How can a helix hold on to a surface that mixes greasy side chains with exposed backbone and charged groups? That is the problem posed by this site on a DUF2190 family protein from Alphaproteobacteria, where largely nonpolar strands are bordered by more polar helices and loops. Any polar group that a binder covers gives up water and needs a new partner.

Target sequence: MAYLSKDLSVLAYANGFTLWHYITPDAAATVDTTGYFNAAVDMLRTGDIIIANVDTATTPKAGLFLVSAAAGGVVDVNDMTQVGAANAD

The starting design, a helical minibinder of 91 residues: SRLRRLHRRVFRVMVRAQGYFSADEKLRVKRRFRRAADAADAYDGSAASRDRARLLLLQFAMELYDALEEHFPPDSALLRRQRRLMRAILQ

A model of the two together, with the target as the first chain:
Amino acid sequence: MAYLSKDLSVLAYANGFTLWHYITPDAAATVDTTGYFNAAVDMLRTGDIIIANVDTATTPKAGLFLVSAAAGGVVDVNDMTQVGAANAD
Amino acid sequence: SRLRRLHRRVFRVMVRAQGYFSADEKLRVKRRFRRAADAADAYDGSAASRDRARLLLLQFAMELYDALEEHFPPDSALLRRQRRLMRAILQ
């Protein structure tokens, strides 16, 4: 369970802001571990938002990560803000 | 312009390496190249057209990086160059 560069996509760029998508079988708590995205440090910048699909092999969840730091070869993101309330369908 | 110079540099990486690519990799990379070229041709000096050209060039560069990664190690001169190009596109 580790970052895969092919699973990160750029969705939009405007005014220095970049919006990304990331998809993974990893859990949100694995993804928000400091350094998880270090291989992308050349592209990710503080203030970018990553729309994420996590836990894709089990009970898929979706949310937003904020890139909180991207310097010195290290990327840090905040905990995922999960989207979509529980639905009994 | 700076984006046109970066576009040429990414294109040269594609030309140098495409002989290693599978048919599927070639198709995905060339599709992104065409979209990036179209966005570069549509550039009209406005901020919106510059941001679009930058986006499409980055998408091309990232698709190319993914293809290169299947054939070259991350510490190779070629992949290091490609990462520097992707950083430059965002500046």

Every structure and binding outcome here comes from computation, not measurement. Each step makes substitutions in the current lead, the best binder so far.

Step 1. Does changing arginine 34 to leucine make the binder less effective?

Prediction: Yes, far less effective. Neither residue makes steady contact with the target from this spot on helix 2, so the interface does not explain the loss. The binder's own fold may be affected. Arg34 stays.

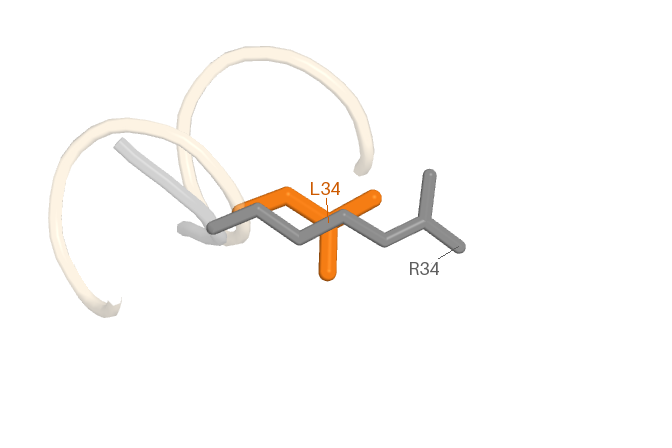
Arginine 34 to leucine, with the old side chain gray and the new one orange; target residues, blue in close-ups, are too distant to appear here. Each close-up shows one of several predicted models, with close polar atoms joined by dashes; only those that persist from model to model count as bonds in the text.

Step 2. Is the alanine 47 to arginine variant likely to gain or lose affinity?

Prediction: Likely neither. On helix 3, Ala47 has no lasting target contact, whereas Arg47 hydrogen-bonds to target Asn15, and binder Arg83 now rests against target Asp42. Such polar contacts may only repay the cost of displacing water. The current lead keeps alanine.

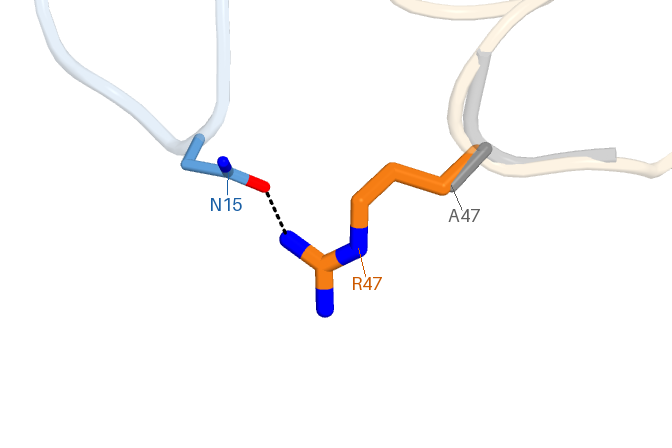
Alanine 47 to arginine, with target Asn15.

Step 3. Which direction does binding move with leucine 55 to tyrosine?

Prediction: Sharply downward. Leu55, on helix 3, lies against target Val10, Ala12 and Tyr13. Tyrosine keeps the first two, loses Tyr13, and both touches target Leu11 and hydrogen-bonds to its backbone. The large, flat ring probably fits these strands too poorly for that bond to compensate. Leu55 stays.

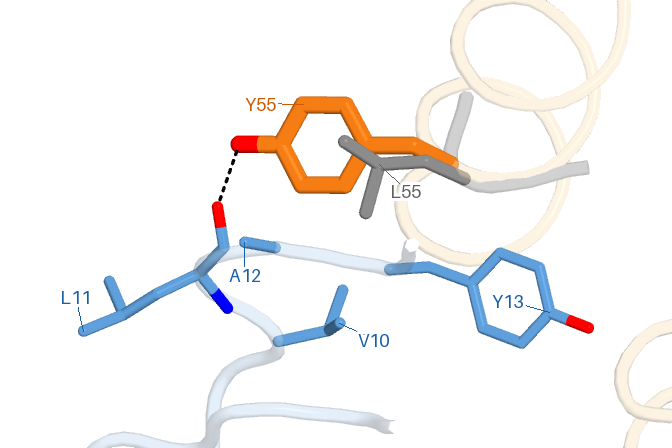
Leucine 55 to tyrosine, with target Val10, Leu11, Ala12 and Tyr13.

Step 4. Do aspartate 51 to methionine, aspartate 66 to asparagine and glutamate 69 to glutamine together weaken binding?

Prediction: Yes, greatly. In the current lead, Asp51 touches target Tyr13 and Ala14 and hydrogen-bonds to the backbone of target Asn15. Farther along helix 3, Asp66 meets target Lys6, and Glu69 hydrogen-bonds to target Ser5. The variant cannot be placed reliably, so its contacts are unknown. Removing three negative charges may matter, but no single substitution can be blamed, and none is kept.

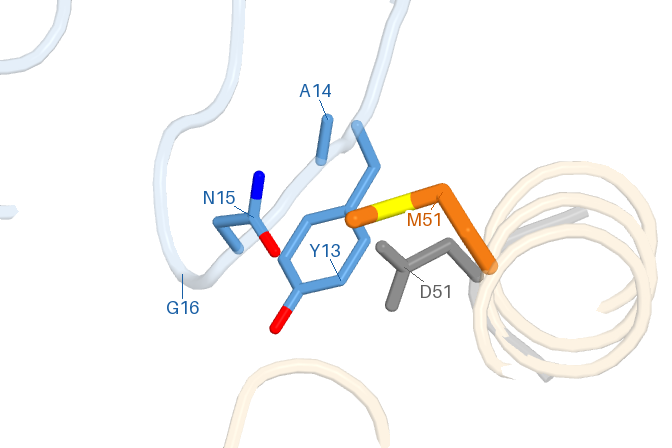
Aspartate 51 to methionine, laid onto the earlier design's pose, with target Tyr13, Ala14, Asn15 and Gly16.

Step 5. Should the leucine 55 to histidine variant gain or lose affinity?

Prediction: It likely loses a great deal. Leucine's contacts with target Val10, Ala12 and Tyr13 give way to an uncertain placement of the binder. Histidine, like tyrosine, is a rigid ring with polar atoms, which suggests that this patch prefers an aliphatic side chain. Leu55 remains.

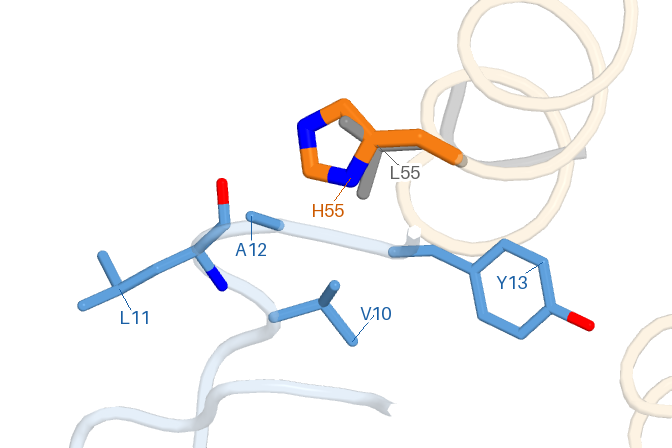
Leucine 55 to histidine, with target Val10, Leu11, Ala12 and Tyr13.

Step 6. Which way does binding go with alanine 47 to glutamate, aspartate 51 to asparagine and leucine 56 to glutamate?

Prediction: Steeply downward. Glu47 adds a hydrogen bond to target Asn15, but Asn51 only grazes target Tyr13, Ala14 and Asn15, without aspartate's bond to the backbone. Position 56 has no steady target contact either way, though a charge there might unsettle the helical bundle. The effects cannot be separated, and all three substitutions are dropped.

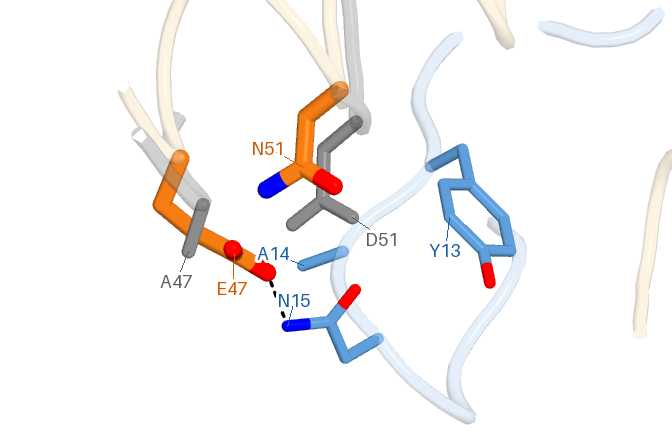
Aspartate 51 to asparagine and alanine 47 to glutamate, with target Tyr13, Ala14 and Asn15.

Step 7. Does arginine 54 to isoleucine render the binder less effective?

Prediction: No, more effective. Both side chains reach from helix 3 to target Tyr13, and the binder shifts its seating. A compact hydrocarbon may cover that ring more economically than a long, flexible, charged chain. The Ile54 variant becomes the current lead.

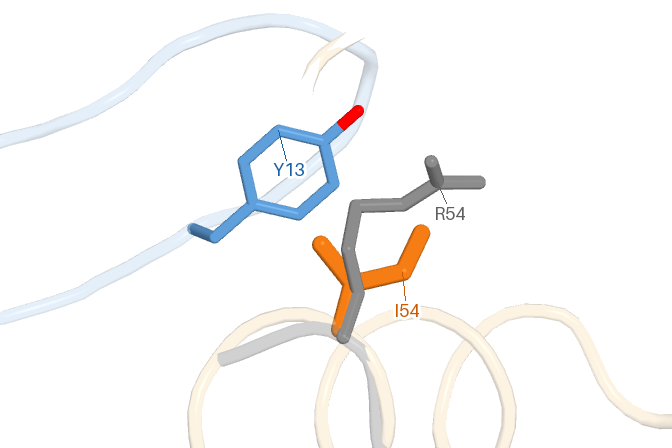
Arginine 54 to isoleucine, with target Tyr13.

Step 8. Is affinity likely to rise or fall with valine 15 to glutamate, aspartate 51 to asparagine and aspartate 66 to asparagine?

Prediction: Likely to rise. Asn51 keeps aspartate's contacts and adds a further hydrogen bond to target Asn15. Asn66 stays against target Lys6 and gains a hydrogen bond to target Ser5. Amides can donate as well as accept hydrogen bonds, which may suit these polar edges. Binder position 15, on helix 1, makes no steady target contact before or after. The pose shifts again, and no substitution can claim the gain alone. All three are carried forward.

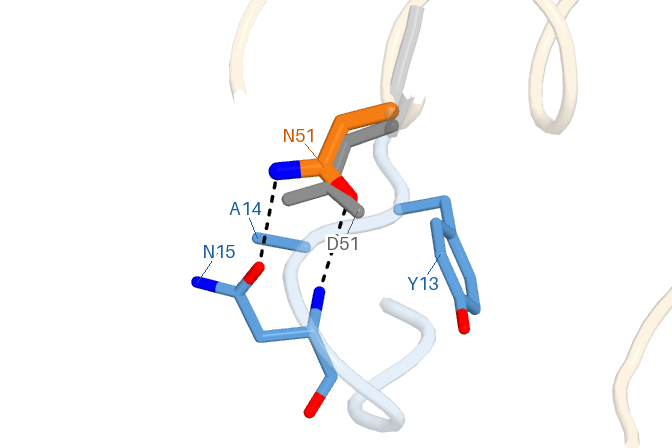
Aspartate 51 to asparagine, with target Tyr13, Ala14 and Asn15.

Step 9. Which direction does binding move with methionine 86 to glutamine?

Prediction: Upward. On helix 4, glutamine lies against target Met43 as methionine did. Elsewhere, binder Leu58 now reaches target Trp20 and binder Met62 reaches target Leu8, while binder Arg83 loses a salt bridge to target Asp42. The benefit may therefore be indirect, through fuller nonpolar packing along helix 3. Gln86 joins the current lead.

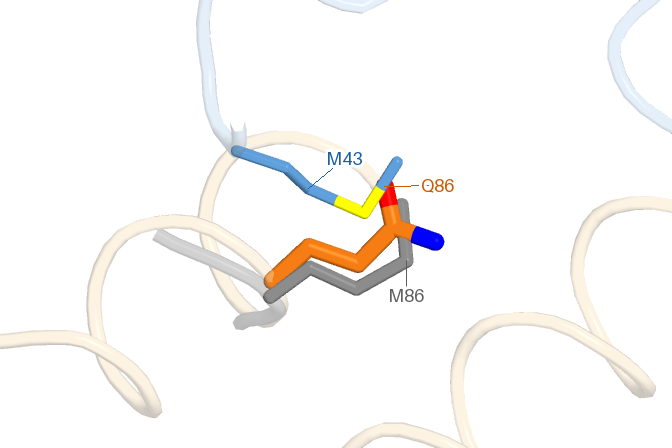
Methionine 86 to glutamine, with target Met43.

Step 10. Do asparagine 51 to aspartate, isoleucine 54 to arginine and asparagine 66 to threonine make the binder less effective?

Prediction: Yes, by a wide margin. The binder sits differently, and all three positions lose their partners: target Tyr13, Ala14 and Asn15 at one end, target Ser5 and Lys6 at the other. Disturbing both ends of helix 3 at once may dislodge it. The current lead stands.

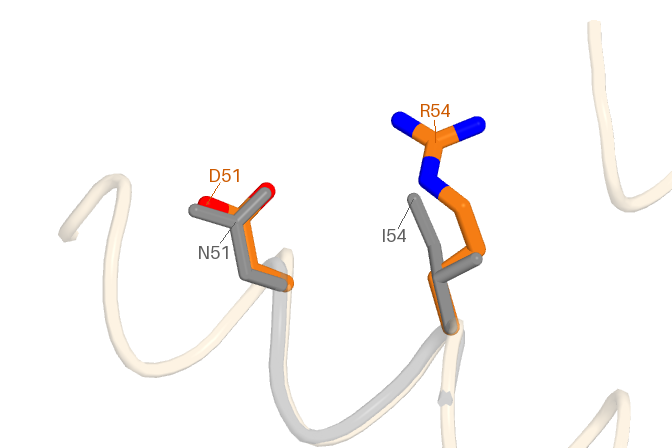
Asparagine 51 to aspartate and isoleucine 54 to arginine, with the old binder laid onto the new pose and no target residue near enough to draw.

Step 11. Is isoleucine 54 to arginine alone likely to raise or lower affinity?

Prediction: Likely to lower it. Arginine still touches target Tyr13, and binder Arg83 regains its salt bridge to target Asp42, which evidently does not compensate. This agrees with step 7, while the milder loss than in step 10 suggests that the other substitutions contributed there. Ile54 stays.

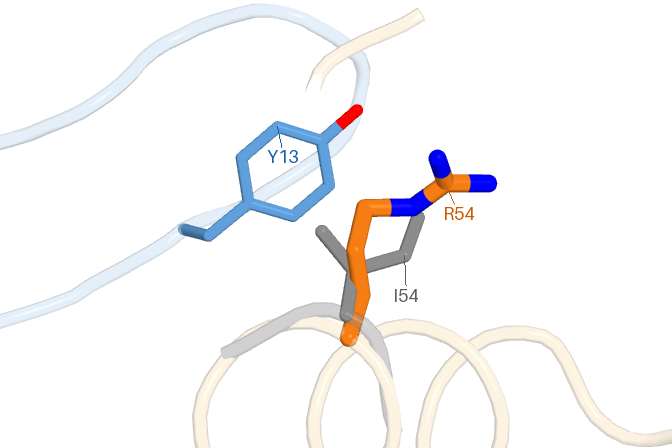
Isoleucine 54 to arginine, with target Tyr13.

Step 12. Where does binding go with leucine 58 to glutamate, arginine 83 to lysine and glutamine 86 to glutamate?

Prediction: Far downward. In the current lead, Leu58 covers target Val10 and Trp20, Arg83 touches target Asp42, and Gln86 meets target Met43. The variant takes another pose, with none of these positions steadily engaged. A carboxylate facing the nonpolar patch is a plausible cause, though it is not tested alone. The set is discarded.

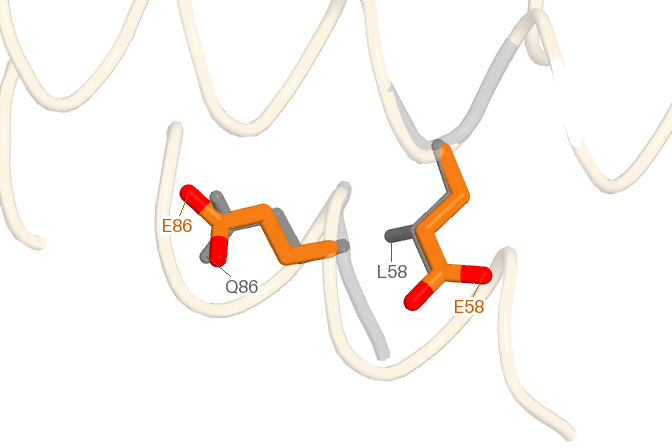
Leucine 58 to glutamate and glutamine 86 to glutamate, with the old binder laid onto the new pose and no target residue within drawing range.

Step 13. Does asparagine 51 to aspartate alone make the binder less effective?

Prediction: No, about equally effective. Aspartate keeps the packing against target Tyr13 and Ala14 and the bond to the backbone of target Asn15, losing only the additional hydrogen bond. That bond seems to be worth little, so it may not explain the gain in step 8. Asn51 is retained.

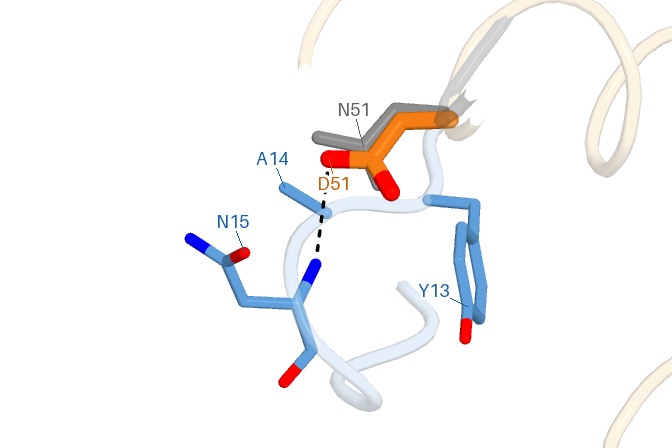
Asparagine 51 to aspartate, with target Tyr13, Ala14 and Asn15.

Step 14. Is the asparagine 51 to tyrosine variant likely to gain or lose affinity?

Prediction: Neither; affinity probably holds. Tyrosine lies along target Tyr13, Ala14 and Asn15, preserving the bond to the Asn15 backbone but not the additional one. This edge of the site appears to have room for a ring. The current lead is unchanged.

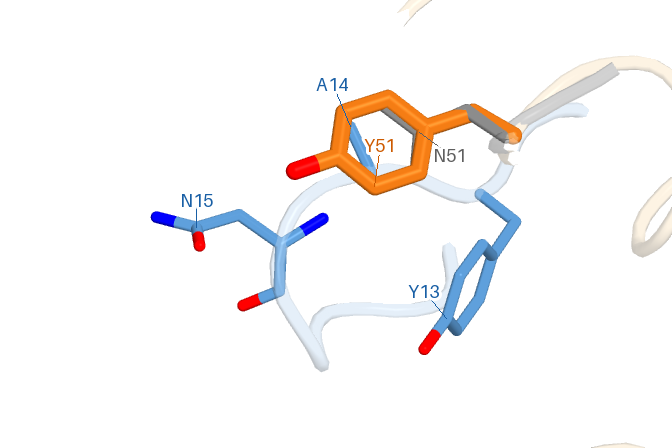
Asparagine 51 to tyrosine, with target Tyr13, Ala14 and Asn15.

Step 15. Which direction does binding move with leucine 58 to proline?

Prediction: Sharply downward. Leu58 contacts target Val10 and Trp20, while the variant has no dependable placement. Proline lacks the backbone hydrogen a helix needs, so it probably distorts helix 3 as well as removing leucine's packing. Leu58 stays.

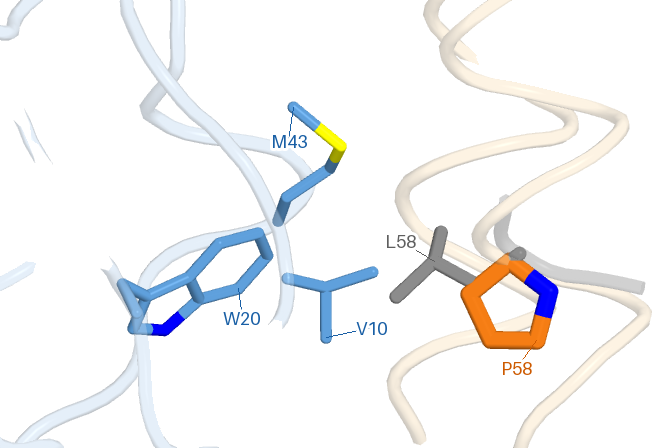
Leucine 58 to proline, laid onto the earlier design's pose, with target Val10, Trp20 and Met43.

Step 16. Do asparagine 51 to aspartate, glutamine 59 to glutamate and tyrosine 65 to leucine weaken binding?

Prediction: Yes, severely. In the current lead, Gln59 touches target Val10 and hydrogen-bonds to its backbone, and Tyr65 rests on target Ser5. The variant docks differently, with all three helix 3 positions disengaged. Since Asp51 alone is tolerated, suspicion falls on the new charge at 59, the lost ring at 65, or the combination. None is kept.

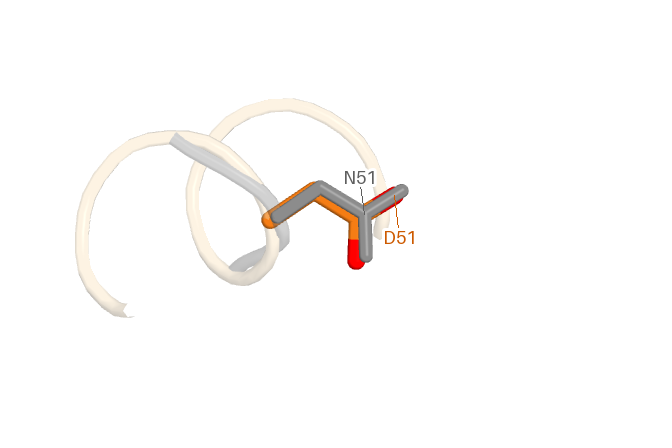
Asparagine 51 to aspartate, with the old binder laid onto the new pose and no target residue close enough to show.

Step 17. Should the glutamine 59 to methionine variant gain or lose affinity?

Prediction: Likely neither. Methionine stays against target Val10 but gives up the backbone hydrogen bond. Either that bond adds little, or nonpolar contact makes up for it. Gln59 remains.

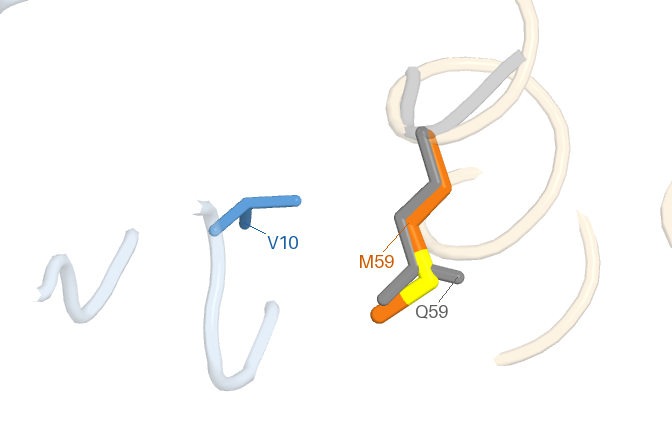
Glutamine 59 to methionine, with target Val10.

Step 18. Which way does binding move with arginine 83 to proline?

Prediction: Far downward. Arg83 leans on target Asp42, whereas Pro83 has no steady target contact and the binder adopts another pose. Proline may bend helix 4 and displace its other interface residues. Arg83 stays.

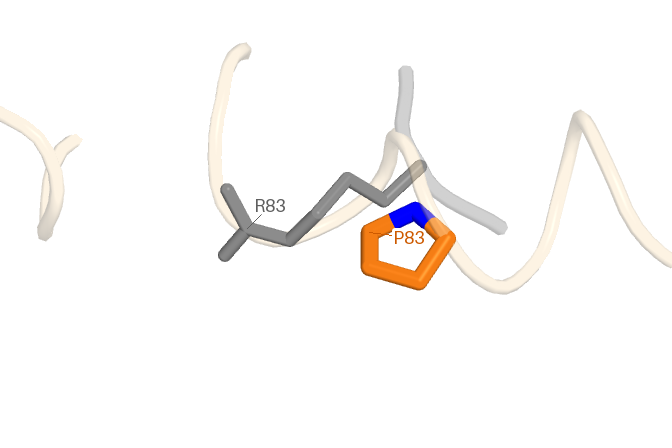
Arginine 83 to proline, with the old binder laid onto the new pose and no target residue near enough to appear.

The best design is the one reached in step 9, predicted to bind far better than the start. It carries valine 15 to glutamate, aspartate 51 to asparagine, arginine 54 to isoleucine, aspartate 66 to asparagine and methionine 86 to glutamine.

Final sequence: SRLRRLHRRVFRVMERAQGYFSADEKLRVKRRFRRAADAADAYDGSAASRNRAILLLLQFAMELYNALEEHFPPDSALLRRQRRLQRAILQ

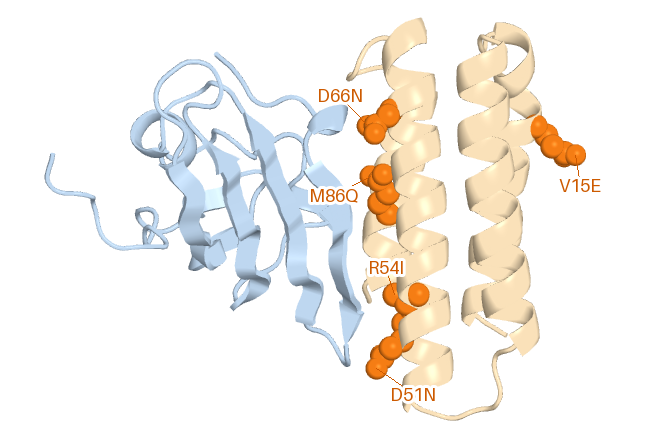
The final complex, with the target pale blue, the binder pale orange and side chains that differ from the start as orange spheres.

The predictions favor a nonpolar stripe on binder helix 3 laid against the target's strands: Ile54 on target Tyr13, Leu55 on target Val10 and Ala12, and Leu58 on target Val10 and Trp20. Binder Met62, never varied, extends the stripe to target Leu8 and Met43. Isoleucine is preferred to arginine at 54, and either glutamine or methionine serves at 59.

Around the stripe, the favored design offers polar partners. Position 51 accepts asparagine, aspartate or tyrosine, each bonding to the backbone of target Asn15. Binder Tyr65, Asn66 and Glu69 gather at target Ser5, though none is tested alone. On helix 4, glutamine is preferred to methionine at 86, Arg83 and Arg87 meet target Asp42, and Leu90 covers target Tyr13 and Met43.

The predictions argue against polar rings at 55, proline in either contact helix, and leucine at 34, even though that position lies off the interface. Glutamate at 58 or 59 is suspect, but only from combined substitutions. An added hydrogen bond is no guarantee of stronger predicted binding here, and a good nonpolar fit on intact helices appears to count for more.